# Editing a minibinder against a cupin domain protein

The target is a cupin domain-containing protein from Actinomycetota.

Target sequence: MSETTKKPAPGQTQGAQQGPKFDPADYAAELQNVRENRRIGTQIWFENDQVRIWDLSLEPGERVPFHCHDETYFWTVTDAGRVLQRYDDGTSRIVDVEVGHTNFLTYGAHECTVHDLENIGDTFFRCVTVVLKGADQARPA

Starting minibinder, 80 residues: GFKKLMEKFFEALAEGAKGAKSLVELIENALAAAANYRALLFKEGDKDDPDVKRMLKVLDAIIKTLEKALKKEKKKEKKS

Modelled complex:
């Protein structure tokens, strides 16, 4: 049982900038069982045995709580914005994302990313996330 | 509008994912769905419509990303 966490690289050519530090204890309730929380978006658009497609739609100030990525996925921005991603190590990133900003991420056995996402811009933000469930088959129970 | 174009792409992705048996096959099917939808939109879409232009830009980014991912994952399968 490995609890290795990682911070993925930003998508494409636009880099994340360093965001403010924070105290993870302020989010203790969300972090307690976060490895079991795979709600990485705001609602599921489609799911079958091979894929799970999430819509993530945030008005200004709205936030997706801390969650765990441990499945292979890609995401793409459909409505541009400015977002804050807090990580479980107390660091954060601020990313200005444009339509088409896209990234693909894979996870080995026992790897995960634990973070939140907050719309800190002044417009509606939306991205679509496609989880490719095949990576789960390599993960120990 | 742009939202409707994205919804059509989601439908294509969902259909393309049916029956895949491996991560590589899932990526292949997703890439094919994106490429086929892009081709259809390029051929039949209103090229003066900013939503069509925006969707083509998104699809190009997705296709490029999935091509890289596929190449990487195929190398992993050969080693395993």

All structures and binding outcomes here are computational estimates, and none has been measured.

1. In simulations of the complex, the E11K mutant binds less favorably than its parent, the starting design. Glu11, on the binder's first helix, has no steady target contact, and with the charge reversed the binder cannot be placed with confidence. The contacts do not explain the loss.

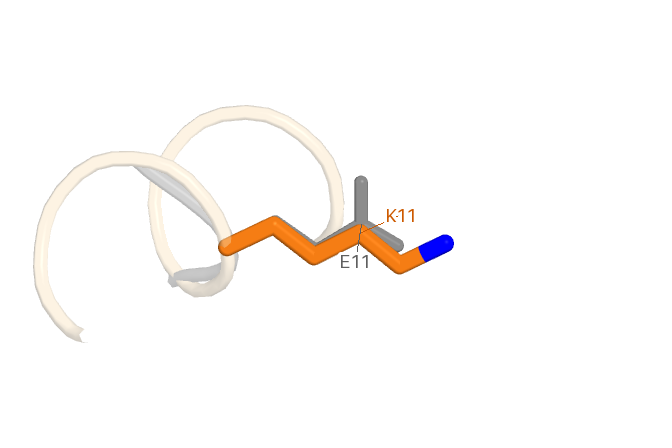
E11K laid onto the parent's pose, with the old side chain gray and the new one orange; target residues, blue in other close-ups, are too distant to be drawn. Dashes in these pictures mark polar contacts in a single prediction; only those that persist from model to model count as bonds in the text.

2. Following M6A, the complex shows impaired binding in the prediction. The binder's Met6 rests against Val128 on a target strand, while the mutant has no reliable pose. Alanine is probably too short to fill the space that methionine occupies.

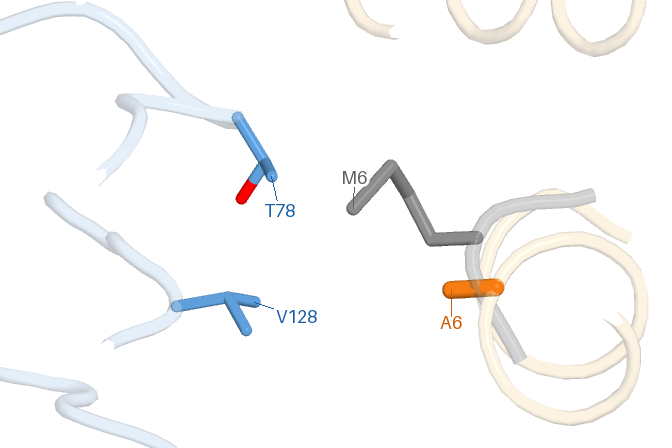
M6A beside target Thr78 and Val128.

3. L13Y is expected to lower affinity for the target. Leu13 of the first helix meets target Val130, and with tyrosine there the docking becomes uncertain. A rigid ring with a polar tip may fit this hydrophobic spot less well than leucine.

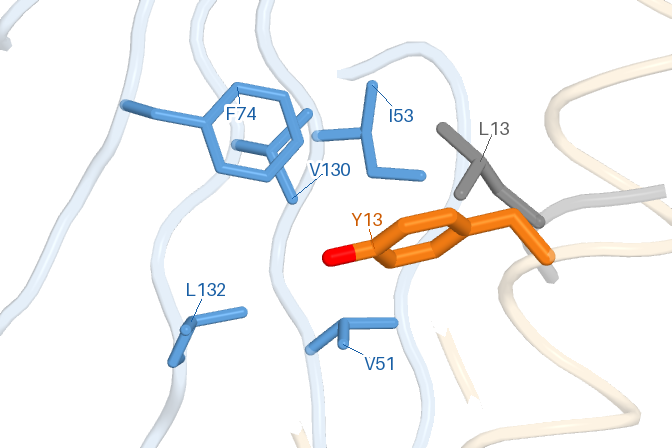
L13Y among target Val51, Ile53, Phe74, Val130 and Leu132.

4. For E7D+L13A+L66Y, the predicted outcome is a large loss of affinity. Binder Glu7 has no steady partner, but Leu13 touches target Val130, and Leu66, on the third helix, lies against target Phe74 and Phe104. No clear pose remains. Shrinking one leucine and enlarging the other could both spoil the packing, though no single edit can be blamed.

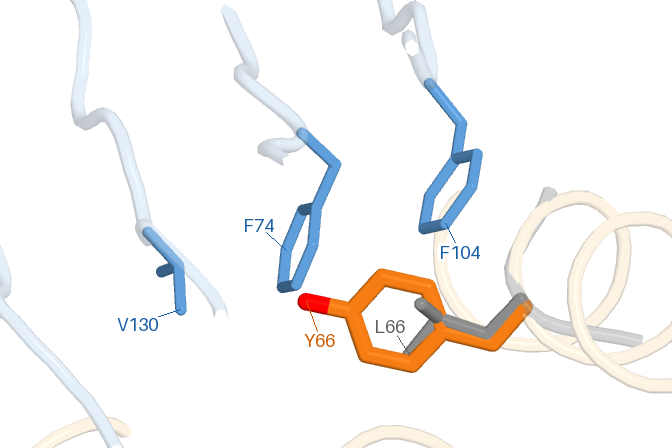
L66Y laid onto the parent's pose, with target Phe74, Phe104 and Val130.

5. Carrying L26I, the binder is predicted to attach about as firmly as the parent. This second-helix residue keeps its contact with target Leu132 and adds Ala135. Elsewhere, binder Phe10 gains target Phe46, while binder Arg54 leaves target Val99. The two similarly sized hydrophobic side chains seem interchangeable here, and the parent stays unchanged.

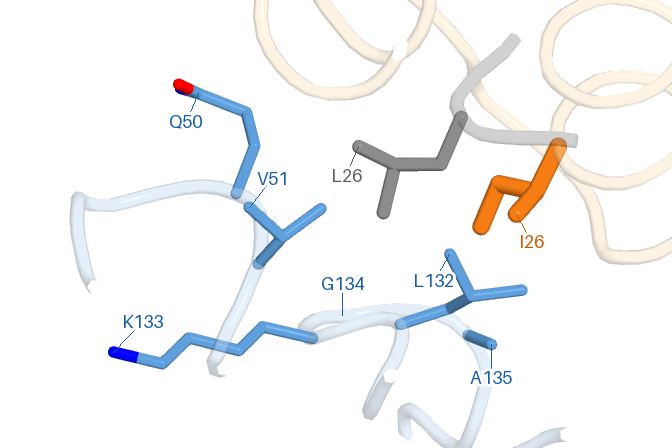
L26I near target Gln50, Val51, Leu132 and Ala135.

6. In the F10R mutant, modelled recognition of the target is far poorer. The binder's Phe10 sits against target Trp45 and Val128, and no dependable arrangement emerges with arginine. The likely cost is trading an aromatic ring for a charge that is hard to bury among nonpolar side chains.

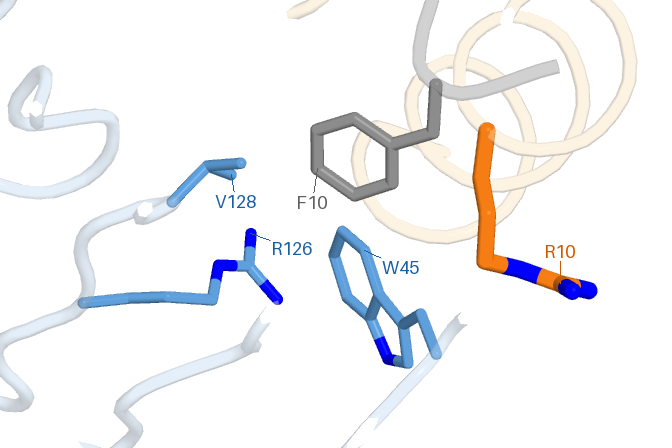
F10R with target Trp45, Arg126 and Val128.

7. In simulations, F2Q+A17H+I62S binds far less favorably than the parent. Before the edits, binder Phe2 touches target Thr78, Ala17 touches target Gln50, and Ile62 covers target Phe74 and Thr76. Afterward the pose is unresolved. All three edits add polarity and may erode hydrophobic packing, but their effects cannot be separated.

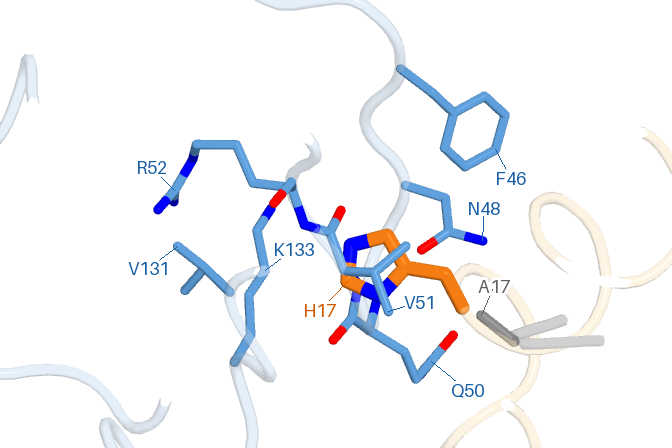
A17H laid onto the parent's pose, near target Phe46, Asn48, Gln50 and Val51.

8. Following F2Y+E7F+L26F, computed binding is severely impaired. In the parent, Phe2 meets target Thr78, Leu26 meets target Leu132, and Glu7 has no lasting contact. The mutant finds no convincing placement. Crowding by the added aromatic bulk is plausible, although this mutant alone cannot show where.

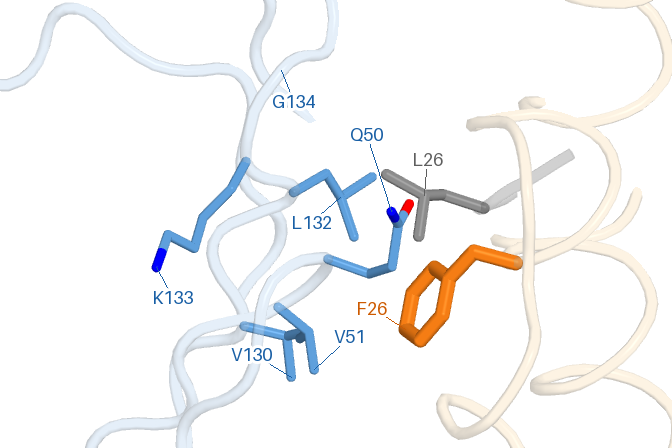
L26F near target Gln50, Val51, Val130 and Leu132.

9. E7L+L26I+A61N is expected to raise affinity, and this mutant becomes the parent. Binder Leu7 grazes target Trp45, where glutamate had no steady contact. Ile26 keeps target Leu132 and adds Gly134 and Ala135, while Asn61 sits on target Gly100 as alanine did. Since L26I alone was about neutral, the gain probably involves one of the other edits or the combination.

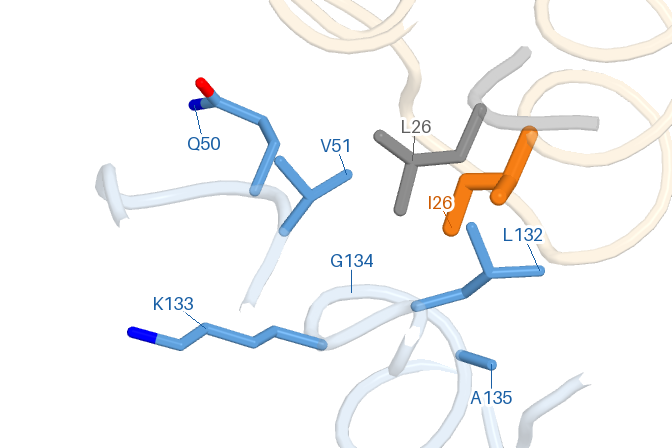
L26I with nearby target residues, including Leu132, Gly134 and Ala135.

10. The prediction for L23E is a loss of affinity. Leu23, on the binder's second helix, leans on Ala135 in a target loop. Glutamate instead contacts target Thr72 and Thr106, forming a hydrogen bond to Thr72. That bond may not repay the lost hydrophobic contact and the cost of drawing a carboxylate partly out of water.

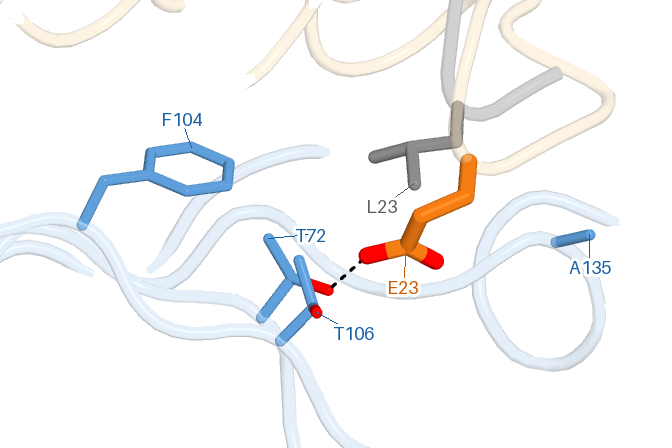
L23E among target Thr72, Phe104, Thr106 and Ala135.

11. With A14G+I62E+L66Y, the binder is expected to attach far less firmly. The parent's Ala14 touches target Phe46, its Ile62 touches target Phe74 and Thr76, and its Leu66 touches target Phe104. The mutant's position is uncertain. Glycine can loosen a helix, glutamate brings charge to a hydrophobic patch, and tyrosine adds bulk, so any of them could contribute.

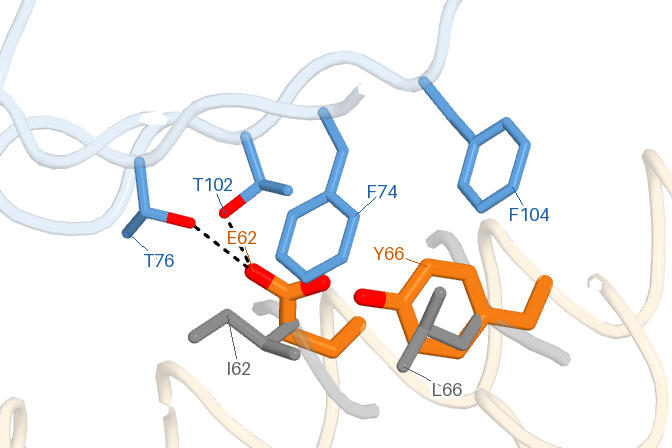
I62E+L66Y with target Phe74, Thr76, Thr102 and Phe104.

12. In the A14E mutant, predicted recognition is much poorer. The small methyl group of binder Ala14 lies against target Phe46, and with glutamate the complex has no well-defined pose. A longer, charged side chain probably suits neither the space nor the aromatic neighbor.

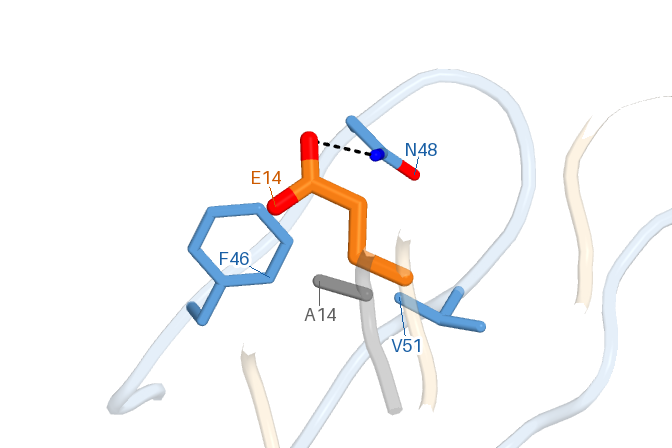
A14E beside target Phe46, Asn48 and Val51.

13. In the simulated complex, A17I binds far more favorably than the parent and is carried forward. Isoleucine touches target Gln50, as alanine did, but offers more nonpolar surface. Contacts also shift along the binder's first helix: Phe10 gains target Val130, Leu13 moves from target Val130 to Phe74, and Glu11 replaces Ala14 against target Phe46. The larger side chain may fill spare room and help the helix seat better.

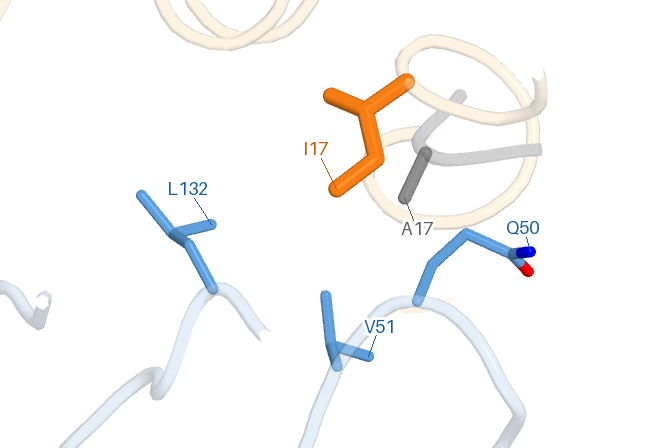
A17I with target Gln50, Val51 and Leu132.

14. Following F10R in this new parent, modelled binding is greatly impaired. Binder Phe10 now nestles among target Trp45, Ile53, Val128 and Val130, and arginine again leaves no trustworthy pose. The same result in two backgrounds suggests that this ring is a hydrophobic anchor whose loss the gains elsewhere cannot offset.

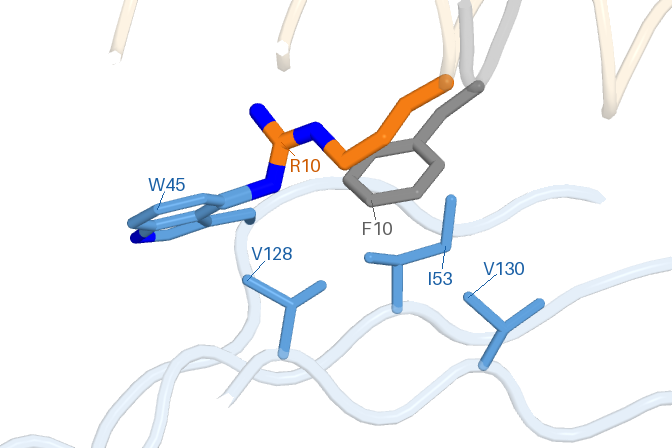
F10R among target Trp45, Ile53, Val128 and Val130.

15. K18I+L23M+T65R is expected to lower affinity sharply. In the parent, the loop residue Lys18 touches target Gln50, Leu23 only brushes the target, and Thr65 lies along target Thr102, Asn103 and Phe104. The mutant cannot be docked reliably. A long, charged arginine may not fit where the compact threonine sits, but the other edits could also be responsible.

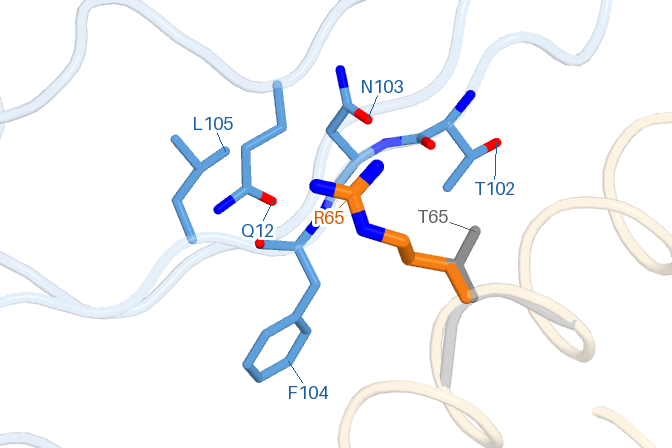
T65R laid onto the parent's pose, near target Thr102, Asn103 and Phe104.

16. For F2Y, the predicted outcome is a gain of affinity, and the edit joins the parent. The ring still rests on target Thr78, and the tyrosine adds a hydrogen bond to that residue's backbone, a likely source of the gain. Nearby, binder Met6 shifts from target Val128 to Thr78 and Arg126, while binder Lys3 leaves target Trp45 and nears the like-charged Arg126. F2Y was also in mutant 8, so that loss probably came from its companion edits or the different background.

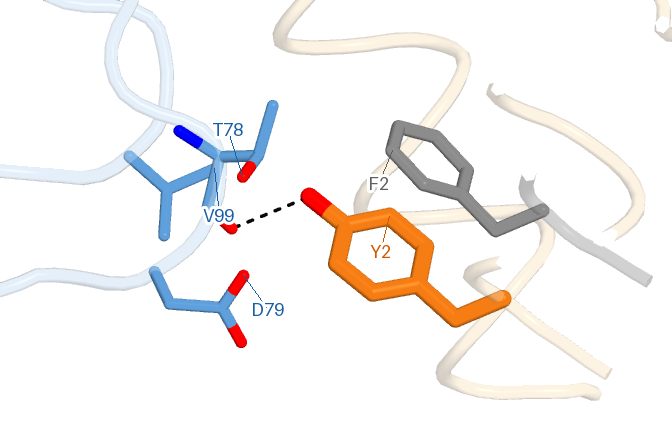
F2Y beside target Thr78, Asp79 and Val99.

17. Carrying N61Y, the binder is predicted to hold the target far less firmly. Both side chains touch target Gly100, but binder Tyr2 loses its hydrogen bond, and binder Met6 slips from target Thr78 back to Val128. Alanine and asparagine are both accommodated at position 61, so the bulky ring may be nudging the binder out of position.

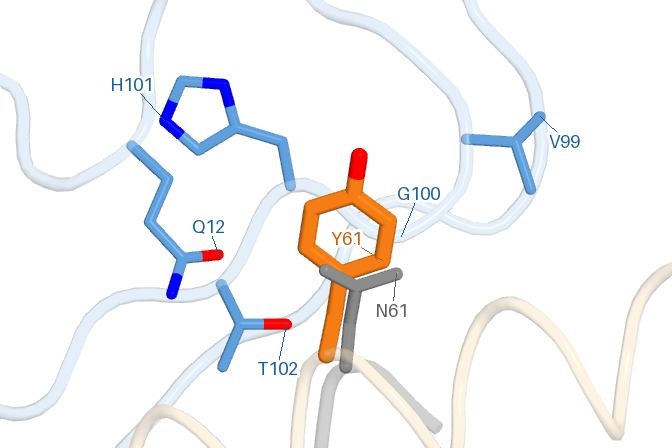
N61Y near target Val99, Gly100, His101 and Thr102.

18. In the E11D mutant, computed recognition of the target is far poorer. Aspartate keeps both the charge and the contact with target Phe46, yet the binder again loses the Tyr2 hydrogen bond and the Met6 contact with target Thr78. Aspartate is shorter and less favorable in helices, which may matter here. That would not explain the earlier loss with lysine, so the preference for glutamate remains partly unexplained.

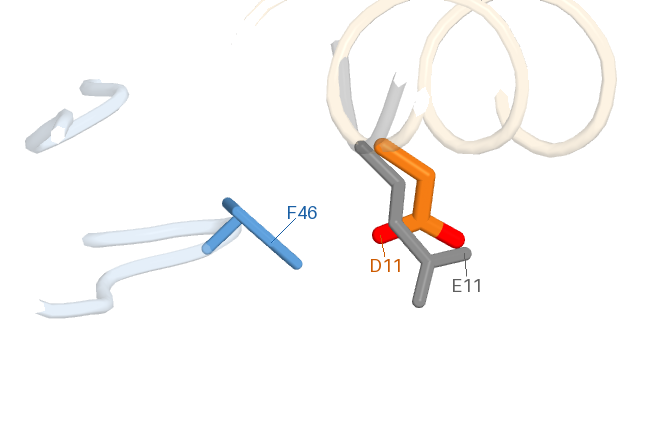
E11D beside target Phe46, with the old binder laid onto the new pose.

The best design overall is mutant 16, which carries F2Y+E7L+A17I+L26I+A61N. It is predicted to bind far better than the starting design, with a confidently modelled interface.

Final sequence: GYKKLMLKFFEALAEGIKGAKSLVEIIENALAAAANYRALLFKEGDKDDPDVKRMLKVLDNIIKTLEKALKKEKKKEKKS

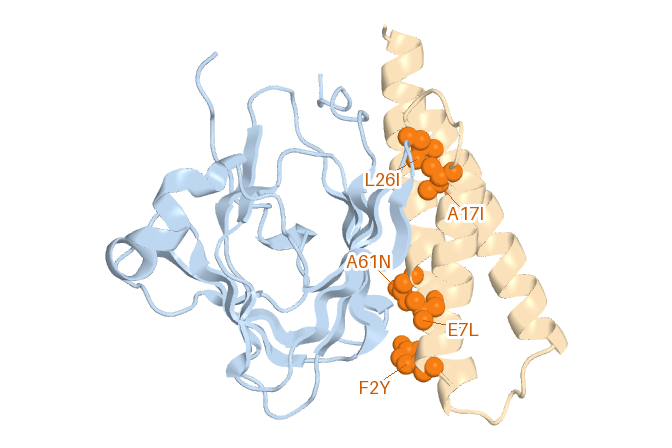
The whole final complex, with the target pale blue, the binder pale orange and the side chains that differ from the start as orange spheres.

For this target, the predictions favor a binder that covers its strands with closely fitted hydrophobic side chains. On the first helix, that means phenylalanine at position 10, against target Trp45, Phe46, Ile53, Val128 and Val130, flanked by the binder's Met6, Leu7 and Leu13. They also favor alanine at 14, glutamate at 11, isoleucine at 17 against target Gln50 and Val51, and tyrosine at 2, where it can both pack and hydrogen bond with target Thr78.

On the other helices, the favored design sets the aliphatic Leu23, Ile26 and Ile27 against target Ala135, Leu132 and Phe104, respectively. Its Ile62, Thr65, Leu66 and Ala69 cover the target patch around Phe74, Thr76 and Phe104, though none of those four was edited alone. A modest side chain at binder position 61 suits target Gly100, and binder Arg54, never edited, keeps a salt bridge with target Asp79.

The predictions argue against charges at binder positions 10, 14 and 23, tyrosine at 13 or 61, trimming Met6 to alanine, and replacing Glu11 with lysine or aspartate. They favor a new hydrogen bond where the existing packing is preserved, as at position 2, over one that displaces a hydrophobic contact, as at position 23.